Engineer: The target is the transcriptional regulator MraZ from Chloroflexota.

Target sequence: MFFGEYSYKVDEKGRIPLPPNFRAQLKDGLVLAKGMGEKCIAVYSIAEWRRLSEKLAEKALTPANLRRLNRAIFGTAFSASFQGQGRIKLPDPLRTYAGIGDTVIVVGANNRVEIWSEDGWKPEITSAEEQASQIIESGV

Starting nanobody, numbered sequentially: QVQLVESGGGLVRTGGSLRLSCAASGSGVSILVAKWYRQAPGLQREWIATIFPHGLVLYASSVEGRFTGSRENEETVYLYLNNLEPEDTAVYYCEVLDYNSLEDYWGQGTQVTVSS

Co-folded model of the target and the binder:
């Protein structure tokens, strides 16, 4: 379970740290992939990546379609591990996909971590605040 | 209860076009995979298209070249029906795989009727 929001600078080697709690849940390895439907980098534990991959593969109908799925989704994912001081390297293709420059917003999204550009995160946080206000006003 | 809403069906003449949508808005569902099916009276449900993340769409041979699936965002997908024929008349359904729960959900269907 991942929760919280953190802001970090990307270092000159293209790396960011993760919070200690996130690192503890990812210590057995992690996968970096394009956000599924969002312009962010998604980070999964190996176990969660396997669950997701199996569900996606179930939706393929033929071996040819499974090959297309494997190339489109799995071929653009990167396995990774923590480097010194709890840092991970952000692969250039994923940085380009997510529009990441010098600063990232790292967000816990329950079953995954999301890494956003600062500009990409501003619209998301505004929408989340509006939805939260609506929930509070209607809540019990 | 999670409820998907298909819309965009209706009556159209042969050669016409429609855009169907499948919306998960307000449901808490984030669409990872969307599948479109159709069922004409007295026939078995027919798979039409599967919309994966990142622009991959798979089609049944019966509709390839005429139908186009697309994703608007994490809560909405479309199926564009072009060059419609009377044999395309059916109720069209979507099924989605939720990104967060990894469970499947179904909509109630939308009627498409193609007149000659």
């Amino acid at each position: 379970m991942f929760f919280g929001e953190y802001s970090y600078k990307v270092d000159e080697k293209g790396r960011i740290p993760l919070p200690p709690n996130f690192r503890a849940q990812l210590k057995d390895g992690l996968v970096l992939a394009k956000g599924m439907g969002e312009k962010c980098i998604a980070v999964y534990s190996i176990a969660e990546w396997r669950r997701l991959s199996e569900k996606l593969a179930e939706k393929a109908l033929t071996p040819a379609n499974l090959r297309r799925l494997n190339r489109a989704i799995f071929g653009t994912a990167f396995s990774a591990s923590f480097q010194g001081q709890g840092r991970i390297k952000l692969p250039d293709p994923l940085r380009t996909y997510a529009g990441i420059g010098d600063t990232v917003i790292v967000v816990g999204a329950n079953n995954r971590v999301e890494i956003w550009s600062e500009d990409g995160w501003k619209p998301e946080i505004t929408s989340a605040e509006e939805q939260a206000s609506q929930i509070i006003e209607s809540g019990v | 209860q999670v409820q998907l809403v298909e819309s965009g069906g209706g009556l159209v003449r042969t050669g016409g076009s429609l855009r169907l949508s499948c919306a998960a808005s307000g449901s808490g569902v984030s669409i990872l995979v969307a599948k479109w099916y159709r069922q004409a009276p007295g026939l078995q449900r027919e798979w039409i298209a599967t919309i994966f993340p990142h622009g991959l769409v798979l089609y049944a041979s019966s509709v390839e070249g005429r139908f186009t699936g697309s994703r608007e965002n994490e809560e909405t997908v479309y199926l564009y029906l072009n060059n419609l024929e009377p044999e395309d008349t059916a109720v069209y359904y979507c099924e989605v795989l939720d990104y967060n729960s990894l469970e499947d959900y179904w909509g109630q269907g939308t009627q498409v009727t193609v007149s000659s």

All structures and binding effects here are computed estimates that await experimental confirmation.

What does the first step, V33E in the binder's CDR1, do?

Analyst: It is predicted to destabilize the complex greatly. V33 rests against target K59, and with glutamate there the binder has no reliable pose. A nearby lysine does not guarantee a salt bridge, and this site may need nonpolar contact with the lysine's carbon chain. Valine stays.

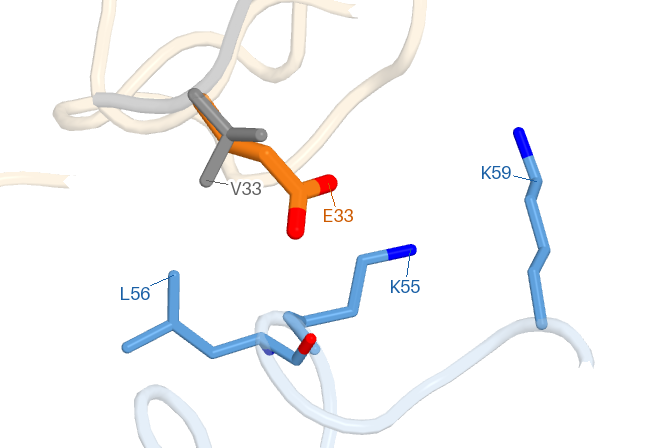
V33E beside target K55, L56 and K59, with the old side chain gray, the new one orange and target residues blue. These views use one predicted model apiece and draw its polar contacts as dashes; the text follows the consensus of the predictions, so the two can differ.

Engineer: What about F52R/L102E, in CDR2 and CDR3?

Analyst: The calculation strongly disfavors the pair, so it is dropped. Binder F52 lies against target K59 and L69, and binder L102 against target R51, L52 and K55. The variant cannot be placed with confidence. Charging two hydrophobic contacts probably makes them costly to bury, though either mutation could dominate.

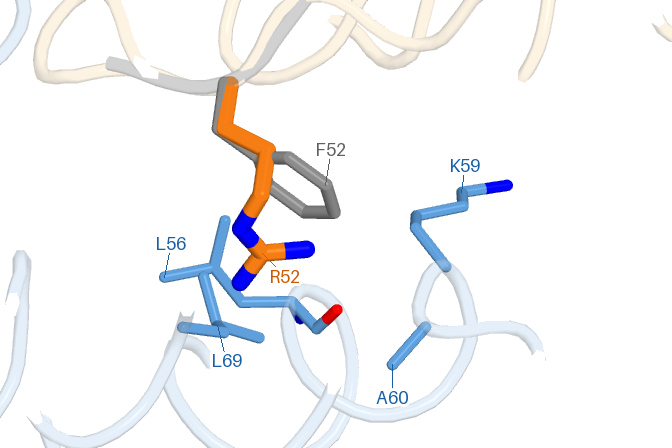
F52R, laid onto the earlier design's pose, with target L56, K59, A60 and L69.

Engineer: How does L56Y/Y99R fare, in the same two loops?

Analyst: It is computed to be highly unfavorable. Binder L56 touches target R68, L69 and A72, while binder Y99 sits among target M36, Y44, L52 and R112 and hydrogen-bonds to Y44. No dependable pose emerges for the variant. Arginine might be repelled by R112, or tyrosine might crowd position 56. The starting design remains the running best.

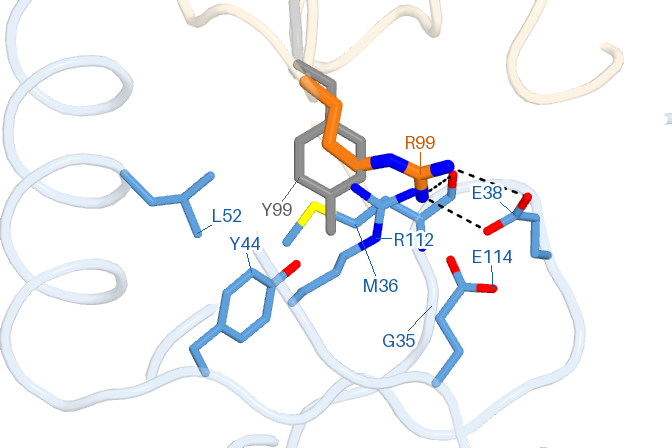
Y99R among target M36, Y44, L52 and R112.

Engineer: Next is G28N/H54F, in CDR1 and CDR2.

Analyst: The modelled interface improves, and this becomes the running best. Binder F54 keeps the histidine's contacts with target K34, M36 and I73 and adds G35. A less polar ring plausibly suits the methionine and isoleucine. Binder position 28 makes no steady contact before or after, but the two mutations' effects are not separated.

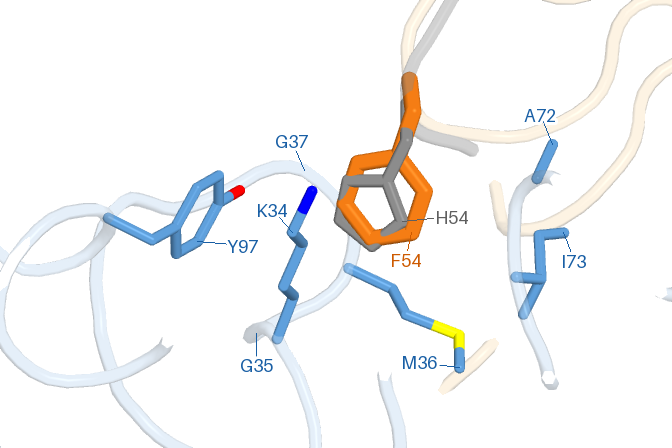
H54F with target K34, G35, M36 and I73.

Engineer: On that background, what does V33I do in CDR1?

Analyst: The modelled interface deteriorates sharply, so valine is retained. Isoleucine still touches target K59 and also reaches target L56, but binder P53 loses contact with target I73. The extra methyl group may shift how the neighboring loop sits. Gaining a local contact need not help the whole interface.

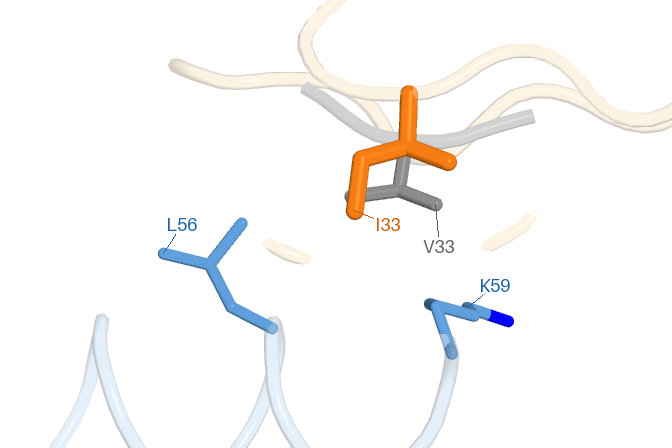
V33I next to target L56 and K59.

Engineer: And L58F, in CDR2?

Analyst: This mutation is predicted to stabilize the complex and is carried forward. Both side chains lie against target N65 and R68, but a flat ring may offer their amide and guanidinium groups a broader surface. Nearby, binder F52 gains contact with target L56, while binder L56 loses target R68.

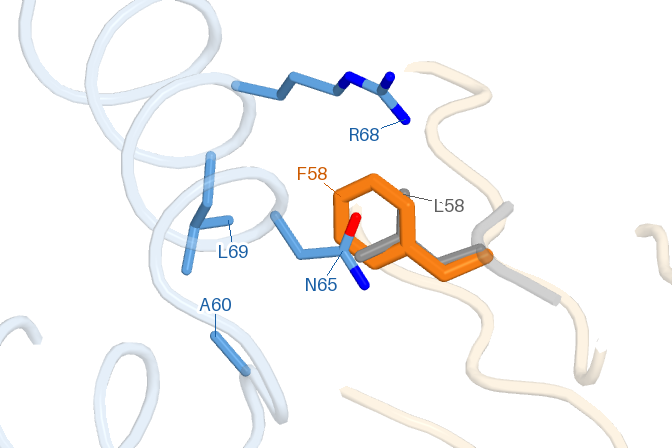
L58F with target A60, N65, R68 and L69.

Engineer: What comes of N28S/L32F, both in CDR1?

Analyst: They are strongly disfavored by the calculation, and neither is kept. Binder position 28 still has no steady partner. F32 retains the leucine's contacts with target M36 and L56 and adds target L52, so the contacts don't explain the result. Crowding by the larger ring is one possibility.

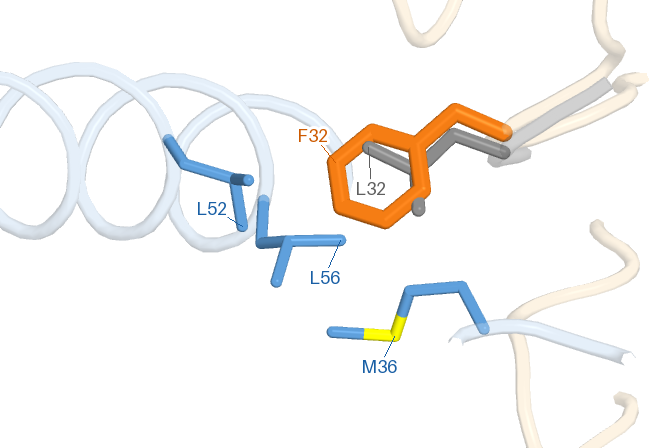
L32F against target M36, L52 and L56.

Engineer: What happens with L56M/D104F, in CDR2 and CDR3?

Analyst: A large destabilization is predicted, leaving the running best unchanged. Beforehand, binder L56 touches target L69, and binder D104 forms a salt bridge with target K59. Afterward, the binder's placement is uncertain. Phenylalanine cannot make that charge pair, a plausible cause, although the methionine may contribute.

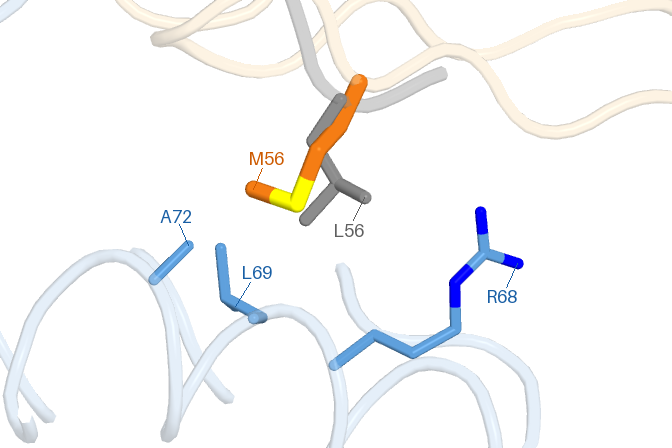
L56M near target R68, L69 and A72.

Engineer: Suppose the pair is F52Y/L56M, both in CDR2.

Analyst: That is computed to be unfavorable and is set aside. Binder Y52 hydrogen-bonds to the backbone of target K59 and A60 and still touches K59 and L69, but loses target L56. Binder M56 adds target R68 and A72 to L69. The new hydrogen bonds may not repay the cost of stripping water from the hydroxyl, but neither mutation is tested alone.

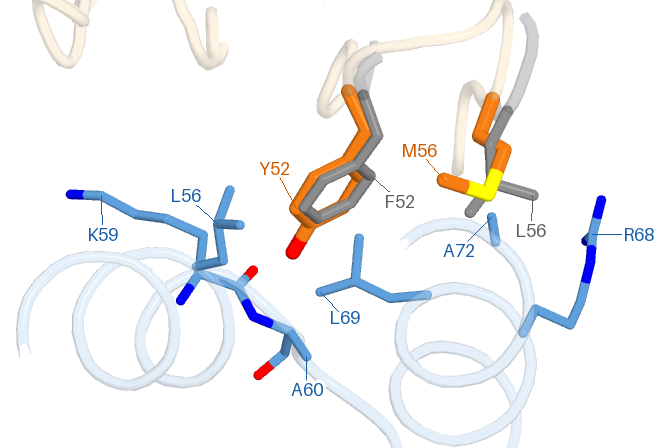
F52Y/L56M with target L56, K59, A60, R68, L69 and A72.

Engineer: How about G55D in CDR2 with Y99F in CDR3?

Analyst: The modelled interface deteriorates, and both are discarded. Binder F99 still meets target M36, L52 and R112, but the hydrogen bond to target Y44 disappears, as does a backbone bond to target N111. That suggests the tyrosine hydroxyl is useful. Binder position 55 has no steady contact either way, though replacing glycine could strain the loop.

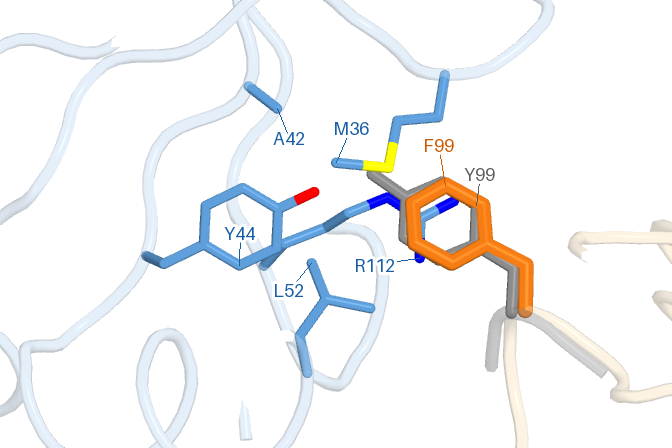
Y99F among target M36, Y44, L52 and R112.

Engineer: What does F58I do in CDR2?

Analyst: The calculation disfavors it, so phenylalanine stays. Isoleucine holds target N65 but loses R68, which binder L56 picks up. Binder F52 also loses target L56, and binder F54 loses target G35. The ring at 58 may therefore help seat the rest of the loop.

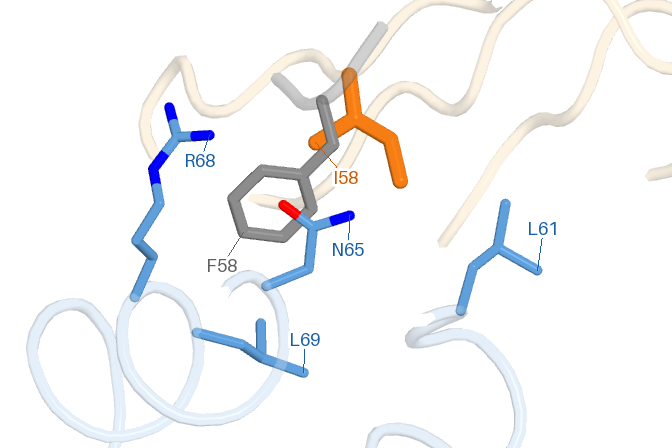
F58I with target L61, N65, R68 and L69.

Engineer: And F58W/Y99E, across CDR2 and CDR3?

Analyst: This pair is predicted to destabilize the complex and is not adopted. Binder W58 keeps target N65 but trades R68 for A60. Binder E99 preserves the hydrogen bonds to target Y44 and N111 and forms a salt bridge with R112, yet loses M36 and L52. The charge pair may not make up for lost hydrophobic packing, though the tryptophan could also be responsible.

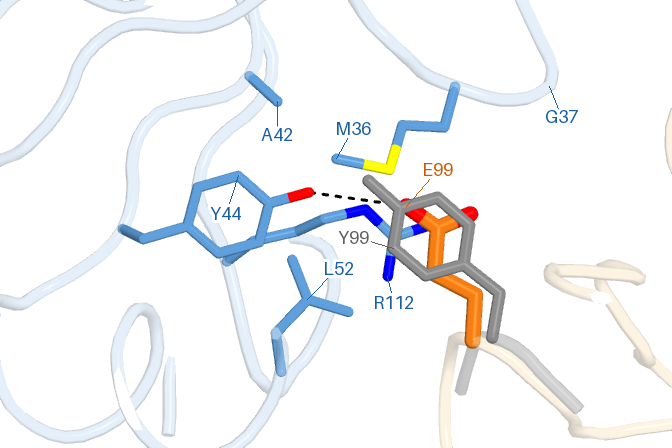
Y99E with target M36, Y44, L52 and R112.

Engineer: What about F58V by itself?

Analyst: It is computed to be unfavorable, and the running best stands. Like isoleucine, valine touches only target N65, while binder L56 takes up target R68 and binder F52 loses target L56. These smaller, branched side chains seem unable to span the surface that phenylalanine covers.

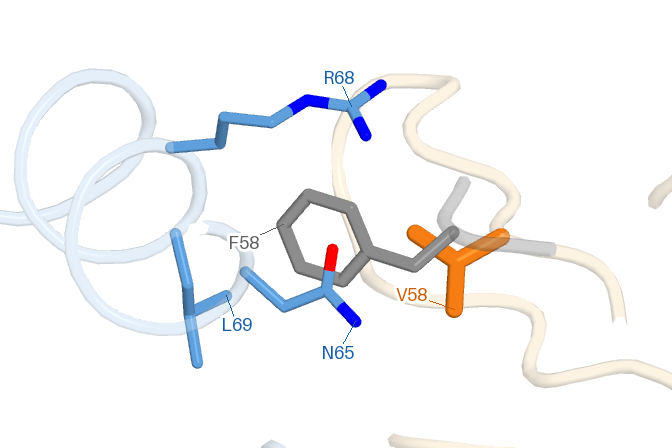
F58V beside target N65, R68 and L69.

Engineer: How does L56V/N100G turn out, in CDR2 and CDR3?

Analyst: It is disfavored by the calculation and dropped. Binder V56 loses target L69 and only grazes A72. Binder G100 keeps the backbone hydrogen bond to target N111 but lacks the asparagine's bond to target R112. Each shortened residue gives up an interaction, so either could account for the result.

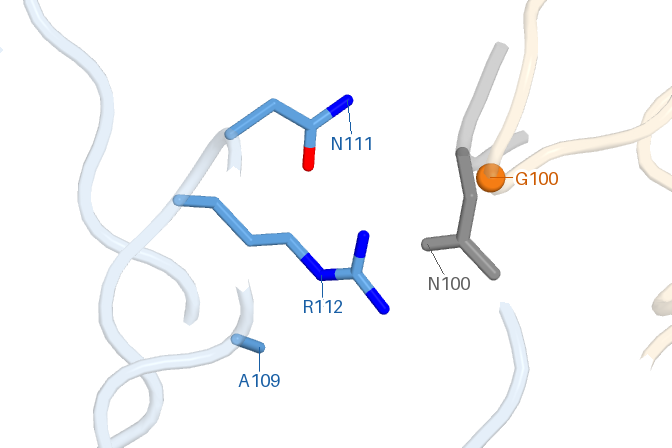
N100G near target A109, N111 and R112.

Engineer: What does K35S/L102M do, in CDR1 and CDR3?

Analyst: It is favored by the calculation and becomes the running best. Binder K35 only brushes target K59 and L61, and serine makes no steady contact. M102 meets target R51, L52 and K55, as leucine does, while binder D104 gains a salt bridge with target K55. Removing a positive charge near target lysines may help, as may methionine's flexibility, but this step cannot distinguish them.

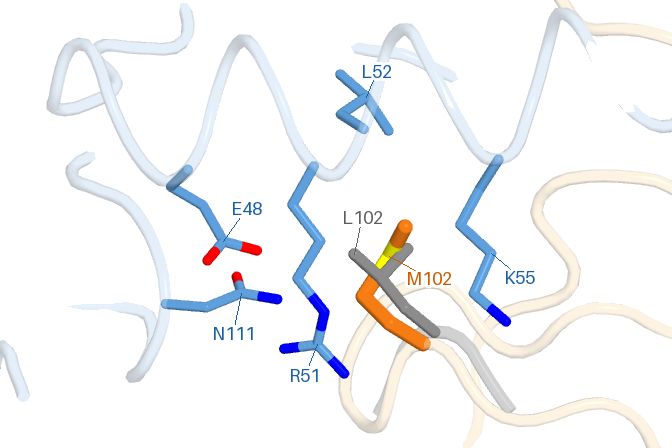
L102M with target R51, L52 and K55.

Engineer: Which design is best overall?

Analyst: The one carrying G28N/K35S/H54F/L58F/L102M. It is computed to be far more favorable than the start, with a confidently modelled interface.

Final sequence: QVQLVESGGGLVRTGGSLRLSCAASGSNVSILVASWYRQAPGLQREWIATIFPFGLVFYASSVEGRFTGSRENEETVYLYLNNLEPEDTAVYYCEVLDYNSMEDYWGQGTQVTVSS

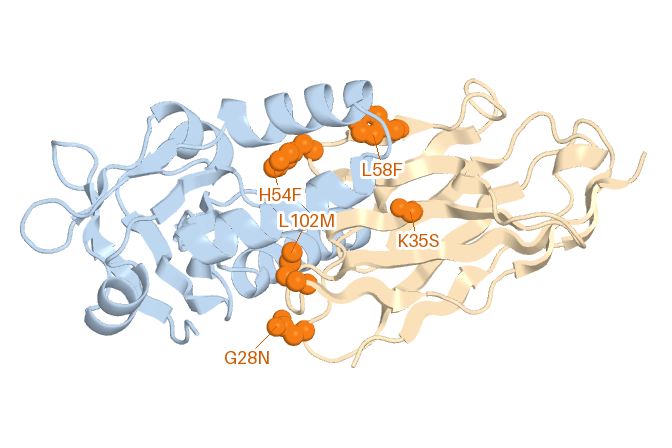
The final complex, with the target pale blue, the binder pale orange and side chains that differ from the start as orange spheres.

Engineer: So what does this target want from a binder?

Analyst: The predictions favor hydrophobic packing supported by specific polar contacts. In CDR2, that means phenylalanines: F52 against target L56, K59 and L69, F54 against target M36 and I73, and F58 across target N65 and R68. The evidence is cleanest at 58, where phenylalanine is preferred to leucine, isoleucine and valine. In CDR1, modest aliphatic side chains, L32 and V33, appear to fit.

In CDR3, the predictions favor Y99 and N100 hydrogen-bonding to the target's Y44, N111 and R112 patch, with nonpolar L97 and M102 along the target helix. Acidic side chains meet that helix's lysines, binder E95 pairing with target K59 and binder D104 with both K55 and K59.

They disfavor glutamate or isoleucine at binder position 33. Less certainly, because these mutations come in pairs, they argue against charges at 52, 99 or 102, extra bulk at 32, replacing binder L56, adding a hydroxyl at 52, and removing the polar groups at 99, 100 or 104.